Fitting a minibinder to an HsdR N-terminal domain

The surface covered by the binder was a largely nonpolar patch of helix, strand and loop, with histidines and a glutamate among its aromatic side chains. It belonged to a type I restriction enzyme HsdR N-terminal domain-containing protein from Ornithobacterium rhinotracheale.

Target sequence: MLTPEEWVRQHVLQFLVRSLNYRPESIGTEIPVKINGLPQRADCIVYQKAQPFILCECKKPEVKITQKTMNQILRYNQEICAPWIYLTNGIQHIVAQWHDGEIQFQPFLPENSI

Starting minibinder, 77 residues: RILAEITFPKDERPFAPIIIANNRRLRAFAKENGVDIEEVKAAVEDLGDKDAEYRDDKIRIEARYDGDTVTVTVYEN

Modelled complex:
């Protein structure tokens, strides 16, 4: 009996582990970060070589993914600096690469190559 | 010629597009043949909740329901 958002989060975790072969111990949830000096929490961060690799944000299905939603995760990523961003509400799945303050949308996430 | 095939409980179908898009064989085929993976994702999203298919000159995508499960298969044409 999961809330809609937790259902999405659990399926994202399954996707990362089962389909993309990331190790569970390389995935942090509810990670404390500071944005402009204020404490916040990132939903999920996949680490590779002890560095943030994918920043994941999970919304419940009734929350439509918009440019405003994307801008929020990009602000979080200014502090986290993950090269990949995954934003989903369980229906929409948005993937982007981040470099030099710009994003490039991609159709898929990187697999664990290690 | 199957490029990708996934069977799952039908209530988990909303994740099928991103799982299919990450399939290694499909991605290799798409790169070699000029297939747009975003269009594949959209086609998988649009298959609905009963048996359906999508086809163009490069690929065919099929959904087959069996009780509470669905199999989504991407074929090379």
């Amino acid at each position: 009996m999961l809330t809609p958002e937790e259902w999405v989060r659990q399926h994202v975790l399954q996707f990362l582990v089962r389909s993309l072969n990331y190790r569970p111990e390389s995935i942090g949830t509810e990670i404390p970060v500071k944005i402009n000096g204020l404490p916040q929490r990132a939903d999920c961060i996949v680490y590779q070589k002890a560095q943030p690799f994918i920043l994941c944000e999970c919304k419940k299905p009734e929350v439509k993914i918009t440019q405003k939603t994307m801008n929020q995760i990009l602000r979080y990523n200014q502090e986290i600096c993950a090269p990949w961003i995954y934003l989903t509400n369980g229906i929409q799945h948005i993937v982007a690469q981040w470099h030099d303050g710009e994003i490039q949308f991609q159709p898929f996430l990187p697999e664990n190559s290690i | 010629r199957i490029l990708a095939e996934i069977t799952f409980p039908k209530d988990e179908r909303p994740f099928a597009p991103i799982i299919i898009a990450n399939n290694r064989r499909l991605r290799a085929f798409a790169k070699e043949n000029g297939v747009d993976i975003e269009e594949v994702k959209a086609a998988v999203e649009d298959l609905g909740d009963k048996d359906a298919e999508y086809r163009d000159d490069k690929i065919r995508i099929e959904a087959r329901y069996d009780g509470d499960t669905v199999t989504v298969t991407v074929y090379e044409n």

All structures and outcomes here were computed, and none came from an experiment. The binder's first helix lay against target Trp7, His11, Val12, Phe15 and His93, its second reached Phe108 and Glu111, and its third met Pro107. Each round mutated the parent sequence, meaning the best design up to that point.

We began with E38M, in the third helix, where the glutamate rested on target Pro107. The mutation was expected to enhance affinity, and it was kept. Methionine reached target Phe105 and Gln106 as well as Pro107, so a flexible, uncharged chain probably suited this patch better than a carboxylate.

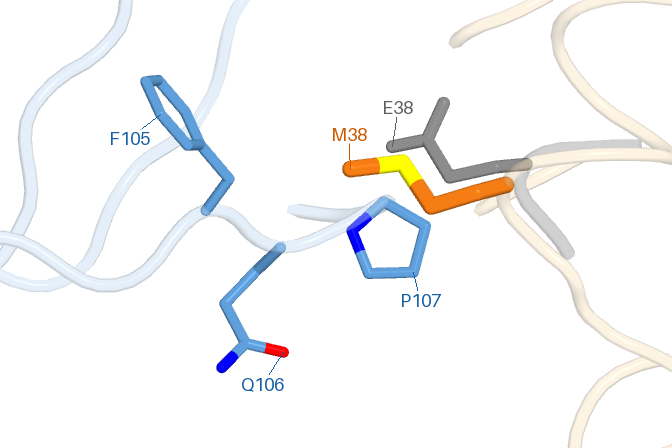
E38M beside target Phe105, Gln106 and Pro107, with the old side chain gray, the new one orange and target residues blue. The close-ups each come from a single predicted structure, whose polar contacts are dashed; some don't hold up in repeat predictions, and the text doesn't count them.

Round two paired E12D with K41E. Binder Glu12 lay against target His11, while Lys41 touched His93 and Pro107 and hydrogen-bonded to the His93 backbone. By the model, this variant was less likely to bind. It had no reliable placement. A carboxylate cannot donate a hydrogen bond as lysine does, though the shorter acid at 12 may also have mattered.

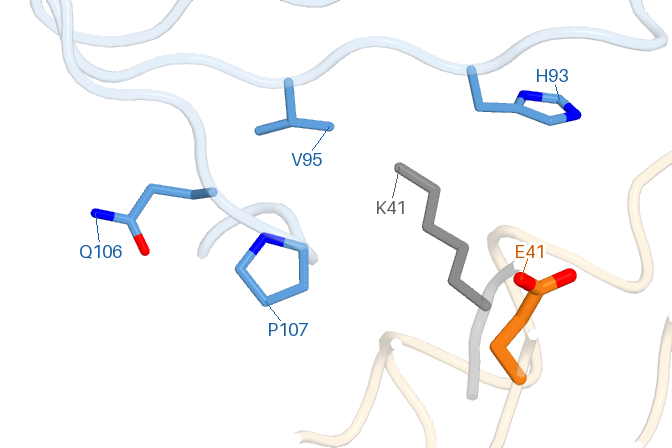
K41E with target His93, Val95, Gln106 and Pro107.

Round three changed the same lysine with K41R and added I37L, whose isoleucine sat on target Pro107. Affinity was expected to rise, and both joined the parent sequence. Leucine touched target Phe108 too, and arginine hydrogen-bonded to the backbones of both His93 and Pro107. Its broad guanidinium group can bridge carbonyls, but either mutation could have supplied the gain.

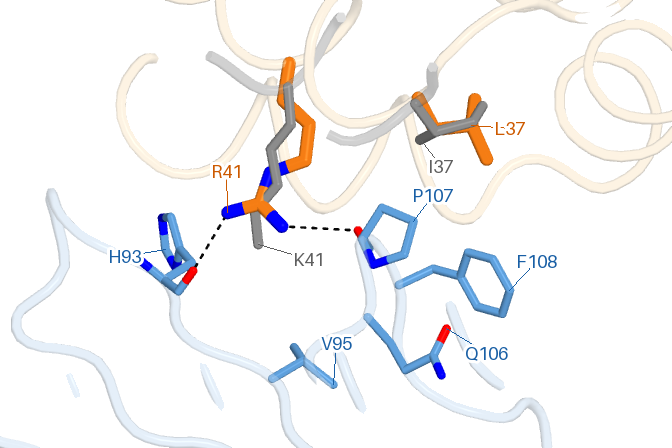
K41R and I37L among target His93, Val95, Gln106, Pro107 and Phe108.

Next came A21R and R27Q. Binder Ala21 only grazed target Pro107 and Phe108, whereas Arg27 leaned on Phe108 and formed a salt bridge with Glu111. The model made this pair much less likely to bind. No trustworthy complex emerged; crowding at 21 and the lost charge at 27 were both plausible causes.

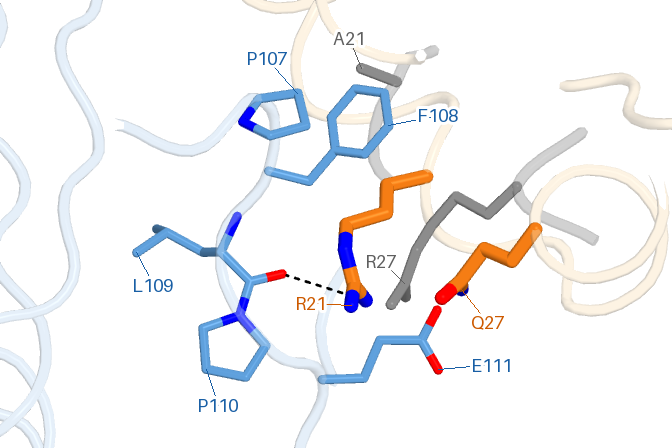
A21R and R27Q along target Pro107 to Glu111.

Round five combined N22A and V40I. Binder Asn22 touched target Phe15, Leu20 and Phe108 and hydrogen-bonded to the Leu109 backbone; Val40 had no lasting target contact. Together they were expected to enhance affinity, and both were carried forward. Alanine merely brushed Leu20, Phe108 and Leu109, and Ile40 stayed off the target, so contacts did not explain the gain. Alanine's preference for helices may have contributed.

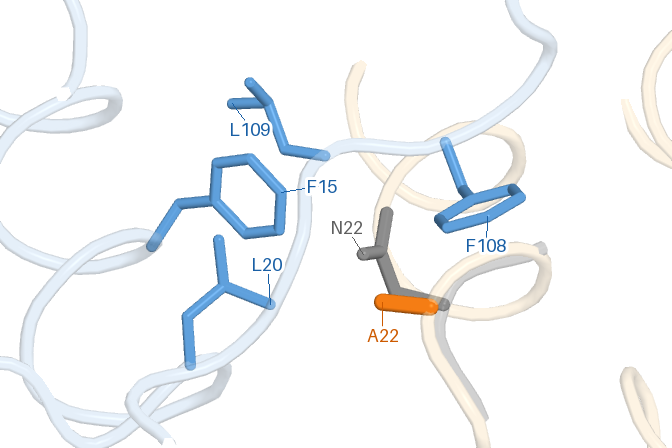
N22A near target Phe15, Leu20, Phe108 and Leu109.

In round six, R24Q replaced a second-helix arginine that formed a salt bridge with target Glu111, and L37V shortened the leucine on Pro107. A reduction in affinity was expected. Glutamine still hydrogen-bonded to Glu111, and valine still touched Pro107, but the charge pairing and some nonpolar reach were gone. Either loss could have been responsible.

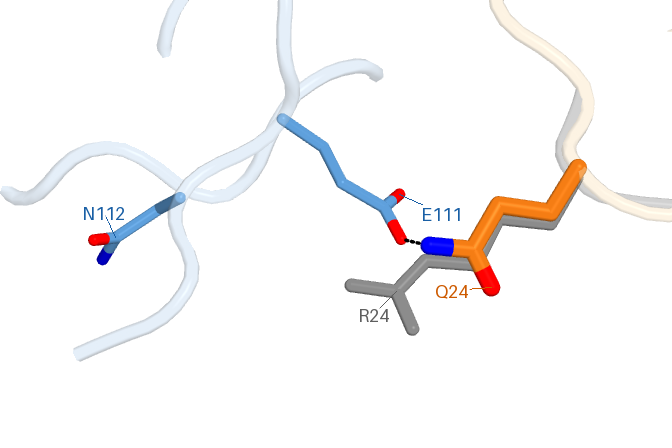
R24Q beside target Glu111 and Asn112.

Round seven brought F15V and I18W to the first helix. The binder's Phe15 nestled among target Trp7, His11, Val12, Gly90 and His93, while Ile18 lay against His93 and the target's own Phe15. The variant was far less likely to bind, by the model, and could not be placed with confidence. Valine may have left a hollow, and tryptophan may have needed too much room.

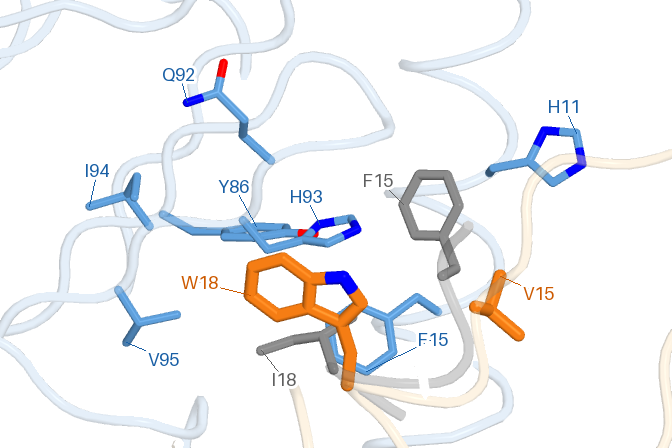
F15V and I18W, overlaid on the parent sequence's pose, near target His11, Phe15, Tyr86 and His93.

R24N and L37Y then revisited the arginine paired with target Glu111 and the leucine on Pro107. These were expected to reduce affinity sharply. The binding position became uncertain. Asparagine is short and neutral and tyrosine is bulky, so lost charge pairing, crowding or both may have been at work.

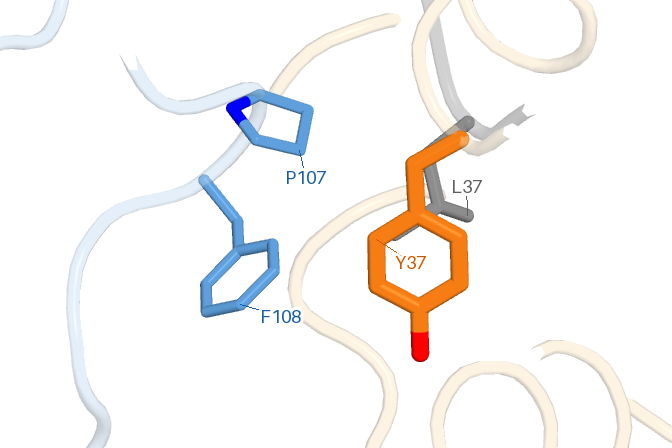
L37Y with target Pro107 and Phe108.

Round nine tested I18F alone, at the isoleucine against target Phe15 and His93. Binding became much less likely in the model, which found no convincing arrangement. Here the loss belonged to one mutation. As with the earlier tryptophan, an aromatic ring probably did not fit a space that accepted a compact aliphatic chain.

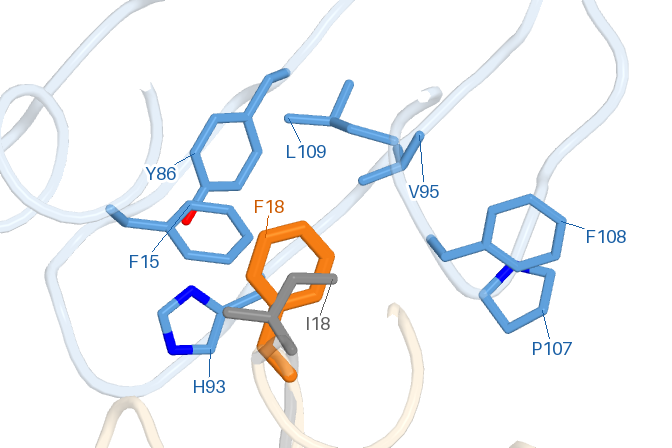
I18F among target Phe15, Tyr86, His93, Val95 and Phe108.

Round ten introduced F15N and I19T, replacing the binder's ring between target His11 and His93 and the isoleucine on target Phe15. Affinity was expected to fall steeply. The complex was poorly defined, perhaps because both mutations put smaller, polar groups where nonpolar surfaces had met.

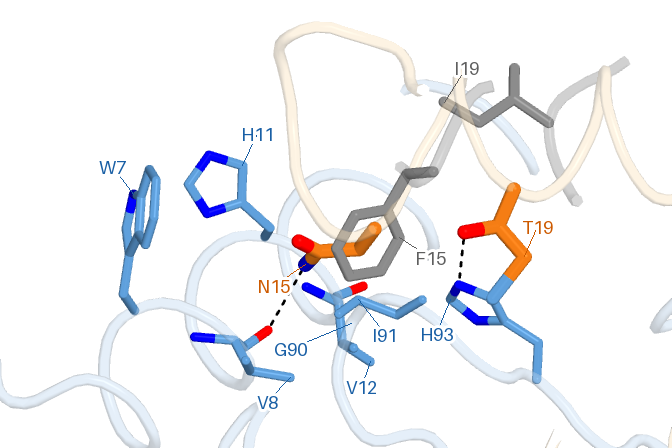
F15N and I19T near target Trp7, His11, Val12, Gly90 and His93.

R41Y, on its own, replaced the arginine that bridged the target's His93 and Pro107 backbones. By the model, the result was far less likely to bind. Tyrosine kept the bond to His93 but lost the one to Pro107, and binder Ala21 now touched that proline. The site seemed to prefer a flexible, positively charged donor, as lysine and arginine both are.

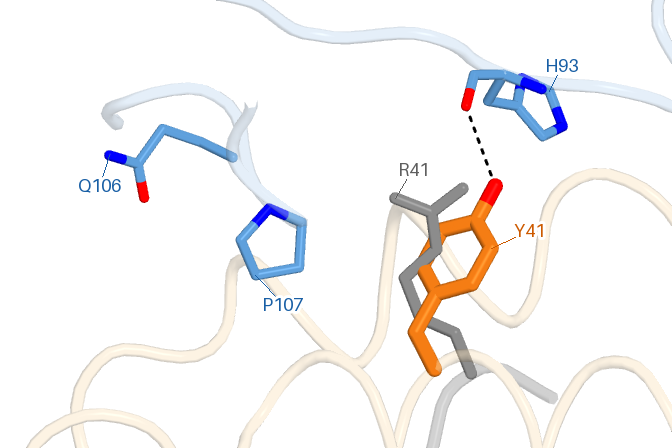
R41Y with target His93, Gln106 and Pro107.

Round twelve joined F15T, at the ring beside target Val12 and Gly90, with A21L, at the alanine skimming Pro107 and Phe108. A large drop in affinity was expected. No dependable structure resulted. Threonine probably underfilled the ring's pocket, while leucine may have crowded the target's loop.

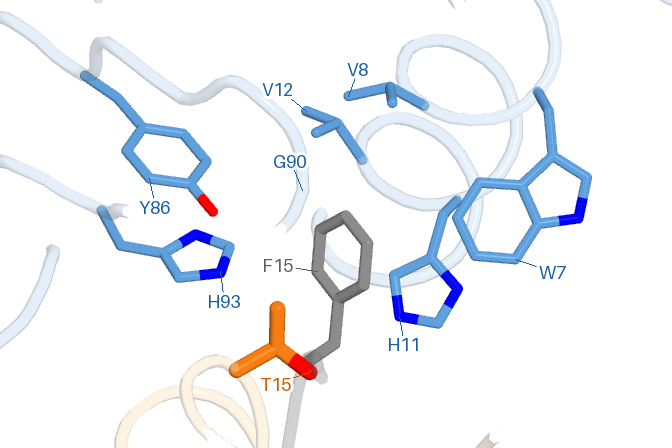
F15T amid target Trp7, His11, Val12, Gly90 and His93.

In round thirteen, E12S changed the glutamate lying on target His11, and I19M changed the isoleucine on target Phe15. The model judged this design more likely to bind, and it became the parent sequence. Serine hydrogen-bonded to His11, methionine maintained the Phe15 contact, and binder Pro14 now met target Trp7. The new bond or better packing may have helped, but the two mutations were never separated.

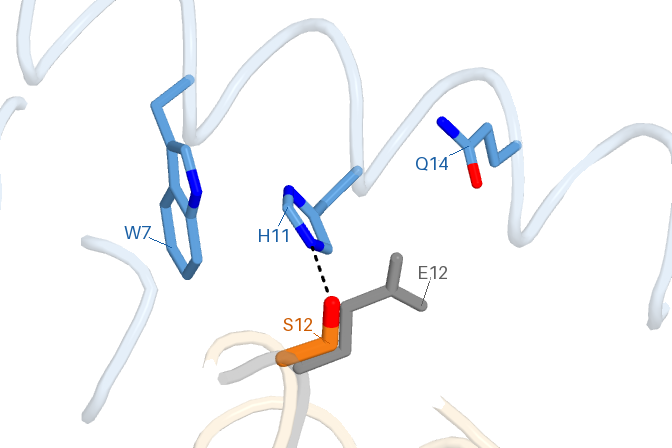
E12S near target Trp7, His11 and Gln14.

F15Y and R41L followed, altering the binder's pocketed ring and the arginine bonded to the target's His93 and Pro107 backbones. They were expected to reduce affinity greatly. The model could not settle the binder in place. Leucine's side chain cannot make those hydrogen bonds, and tyrosine's hydroxyl may have lacked room or a partner.

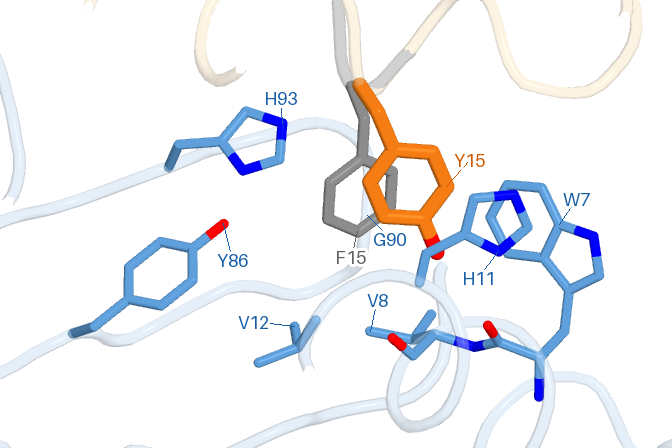
F15Y, overlaid on the parent sequence's pose, with target Trp7, His11, Val12, Tyr86 and His93.

Round fifteen enlarged the same ring, beside target Trp7 and His11, with F15W, and trimmed the methionine on Pro107 with M38A. Binding was far less likely, by the model. Tryptophan touched target Val8 in place of Trp7, binder Pro14 also lost Trp7, and alanine scarcely reached Pro107. Binder Arg27 gained a salt bridge to Glu111 and Arg41 touched Pro107, but these apparently could not offset the altered packing.

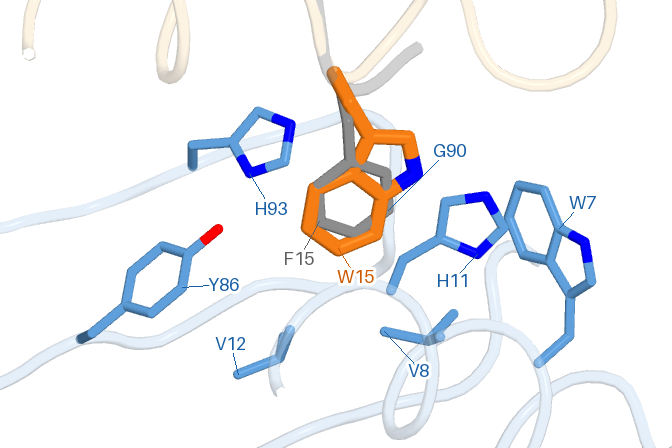
F15W among target Trp7, Val8, His11, Val12 and His93.

Round sixteen combined F15L, in the pocket lined by target His11 and His93, with R24Y, at the salt bridge to Glu111. The expected loss of affinity was large. With no credible placement to inspect, the missing ring and the missing positive charge both remained suspects.

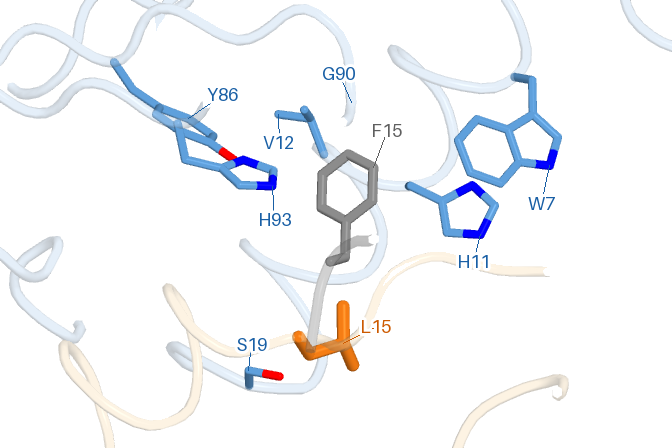
F15L, overlaid on the parent sequence's pose, near target Trp7, His11, Val12 and His93.

P14E and F15Q then changed neighboring residues. Binder Pro14 touched target Trp7 and made a backbone hydrogen bond to His93, next to the pocketed phenylalanine. This variant was much less likely to bind in the model, and its position was unresolved. Polar chains probably suited this nonpolar corner poorly, and removing proline may have altered the start of the helix.

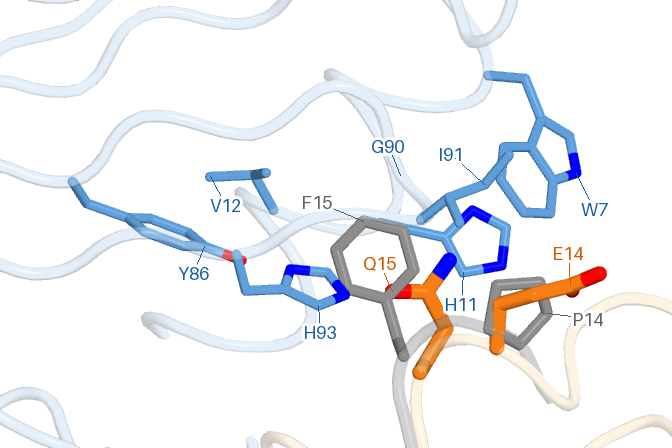
F15Q and P14E, overlaid on the parent sequence's pose, by target Trp7, His11, Gly90 and His93.

Round eighteen paired D11Y, at an aspartate just brushing target Trp7, with F15L in the pocket between His11 and His93. Affinity was expected to be greatly reduced. Tyrosine and leucine each touched only His11, and binder Pro14 lost Trp7. Leucine seemed unable to span the pocket, although tyrosine may have helped displace it.

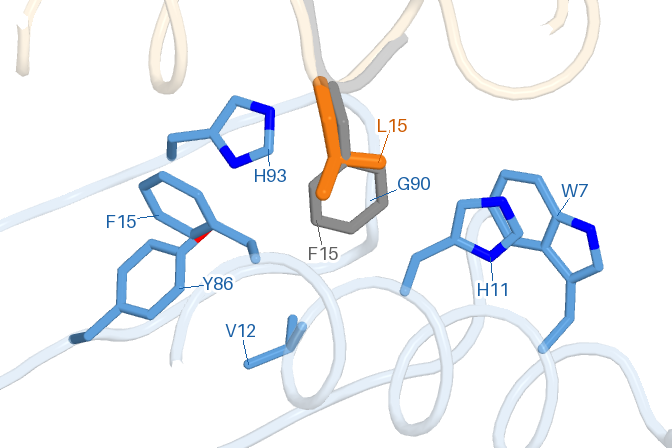
F15L with target Trp7, His11, Val12, Phe15, Gly90 and His93.

The best design was therefore the one from round thirteen, carrying E12S, I19M, N22A, I37L, E38M, V40I and K41R. Its interface was modelled with confidence, and it was far more likely to bind than the starting design, by the model.

Final sequence: RILAEITFPKDSRPFAPIMIAANRRLRAFAKENGVDLMEIRAAVEDLGDKDAEYRDDKIRIEARYDGDTVTVTVYEN

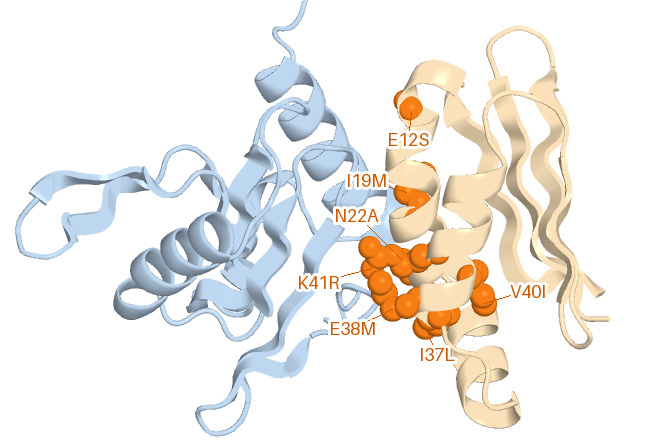
The final complex, with the target pale blue, the binder pale orange and side chains that differ from the start as orange spheres.

What did this target want from a binder? The predictions favored phenylalanine at binder position 15, filling the pocket of target Trp7, His11, Val12, Gly90 and His93. Every replacement, whether smaller, larger or more polar, fared much worse, though each came with a second mutation. Around it they favored Pro14 against Trp7, serine at 12 bonding to His11, and isoleucine at 18 and methionine at 19 against the target's Phe15.

Along the target's loop, the predictions favored leucine at 37 and methionine at 38 on Pro107, arginine at 41 bridging the His93 and Pro107 backbones, Arg24 paired with Glu111, and Arg27 on Phe108, with small alanines at 21 and 22. The clearest things to avoid, each tested alone, were phenylalanine at 18 and tyrosine at 41. Paired mutations also argued, less directly, against bulk at 21 or 37 and against giving up the positive charge at 24, 27 or 41.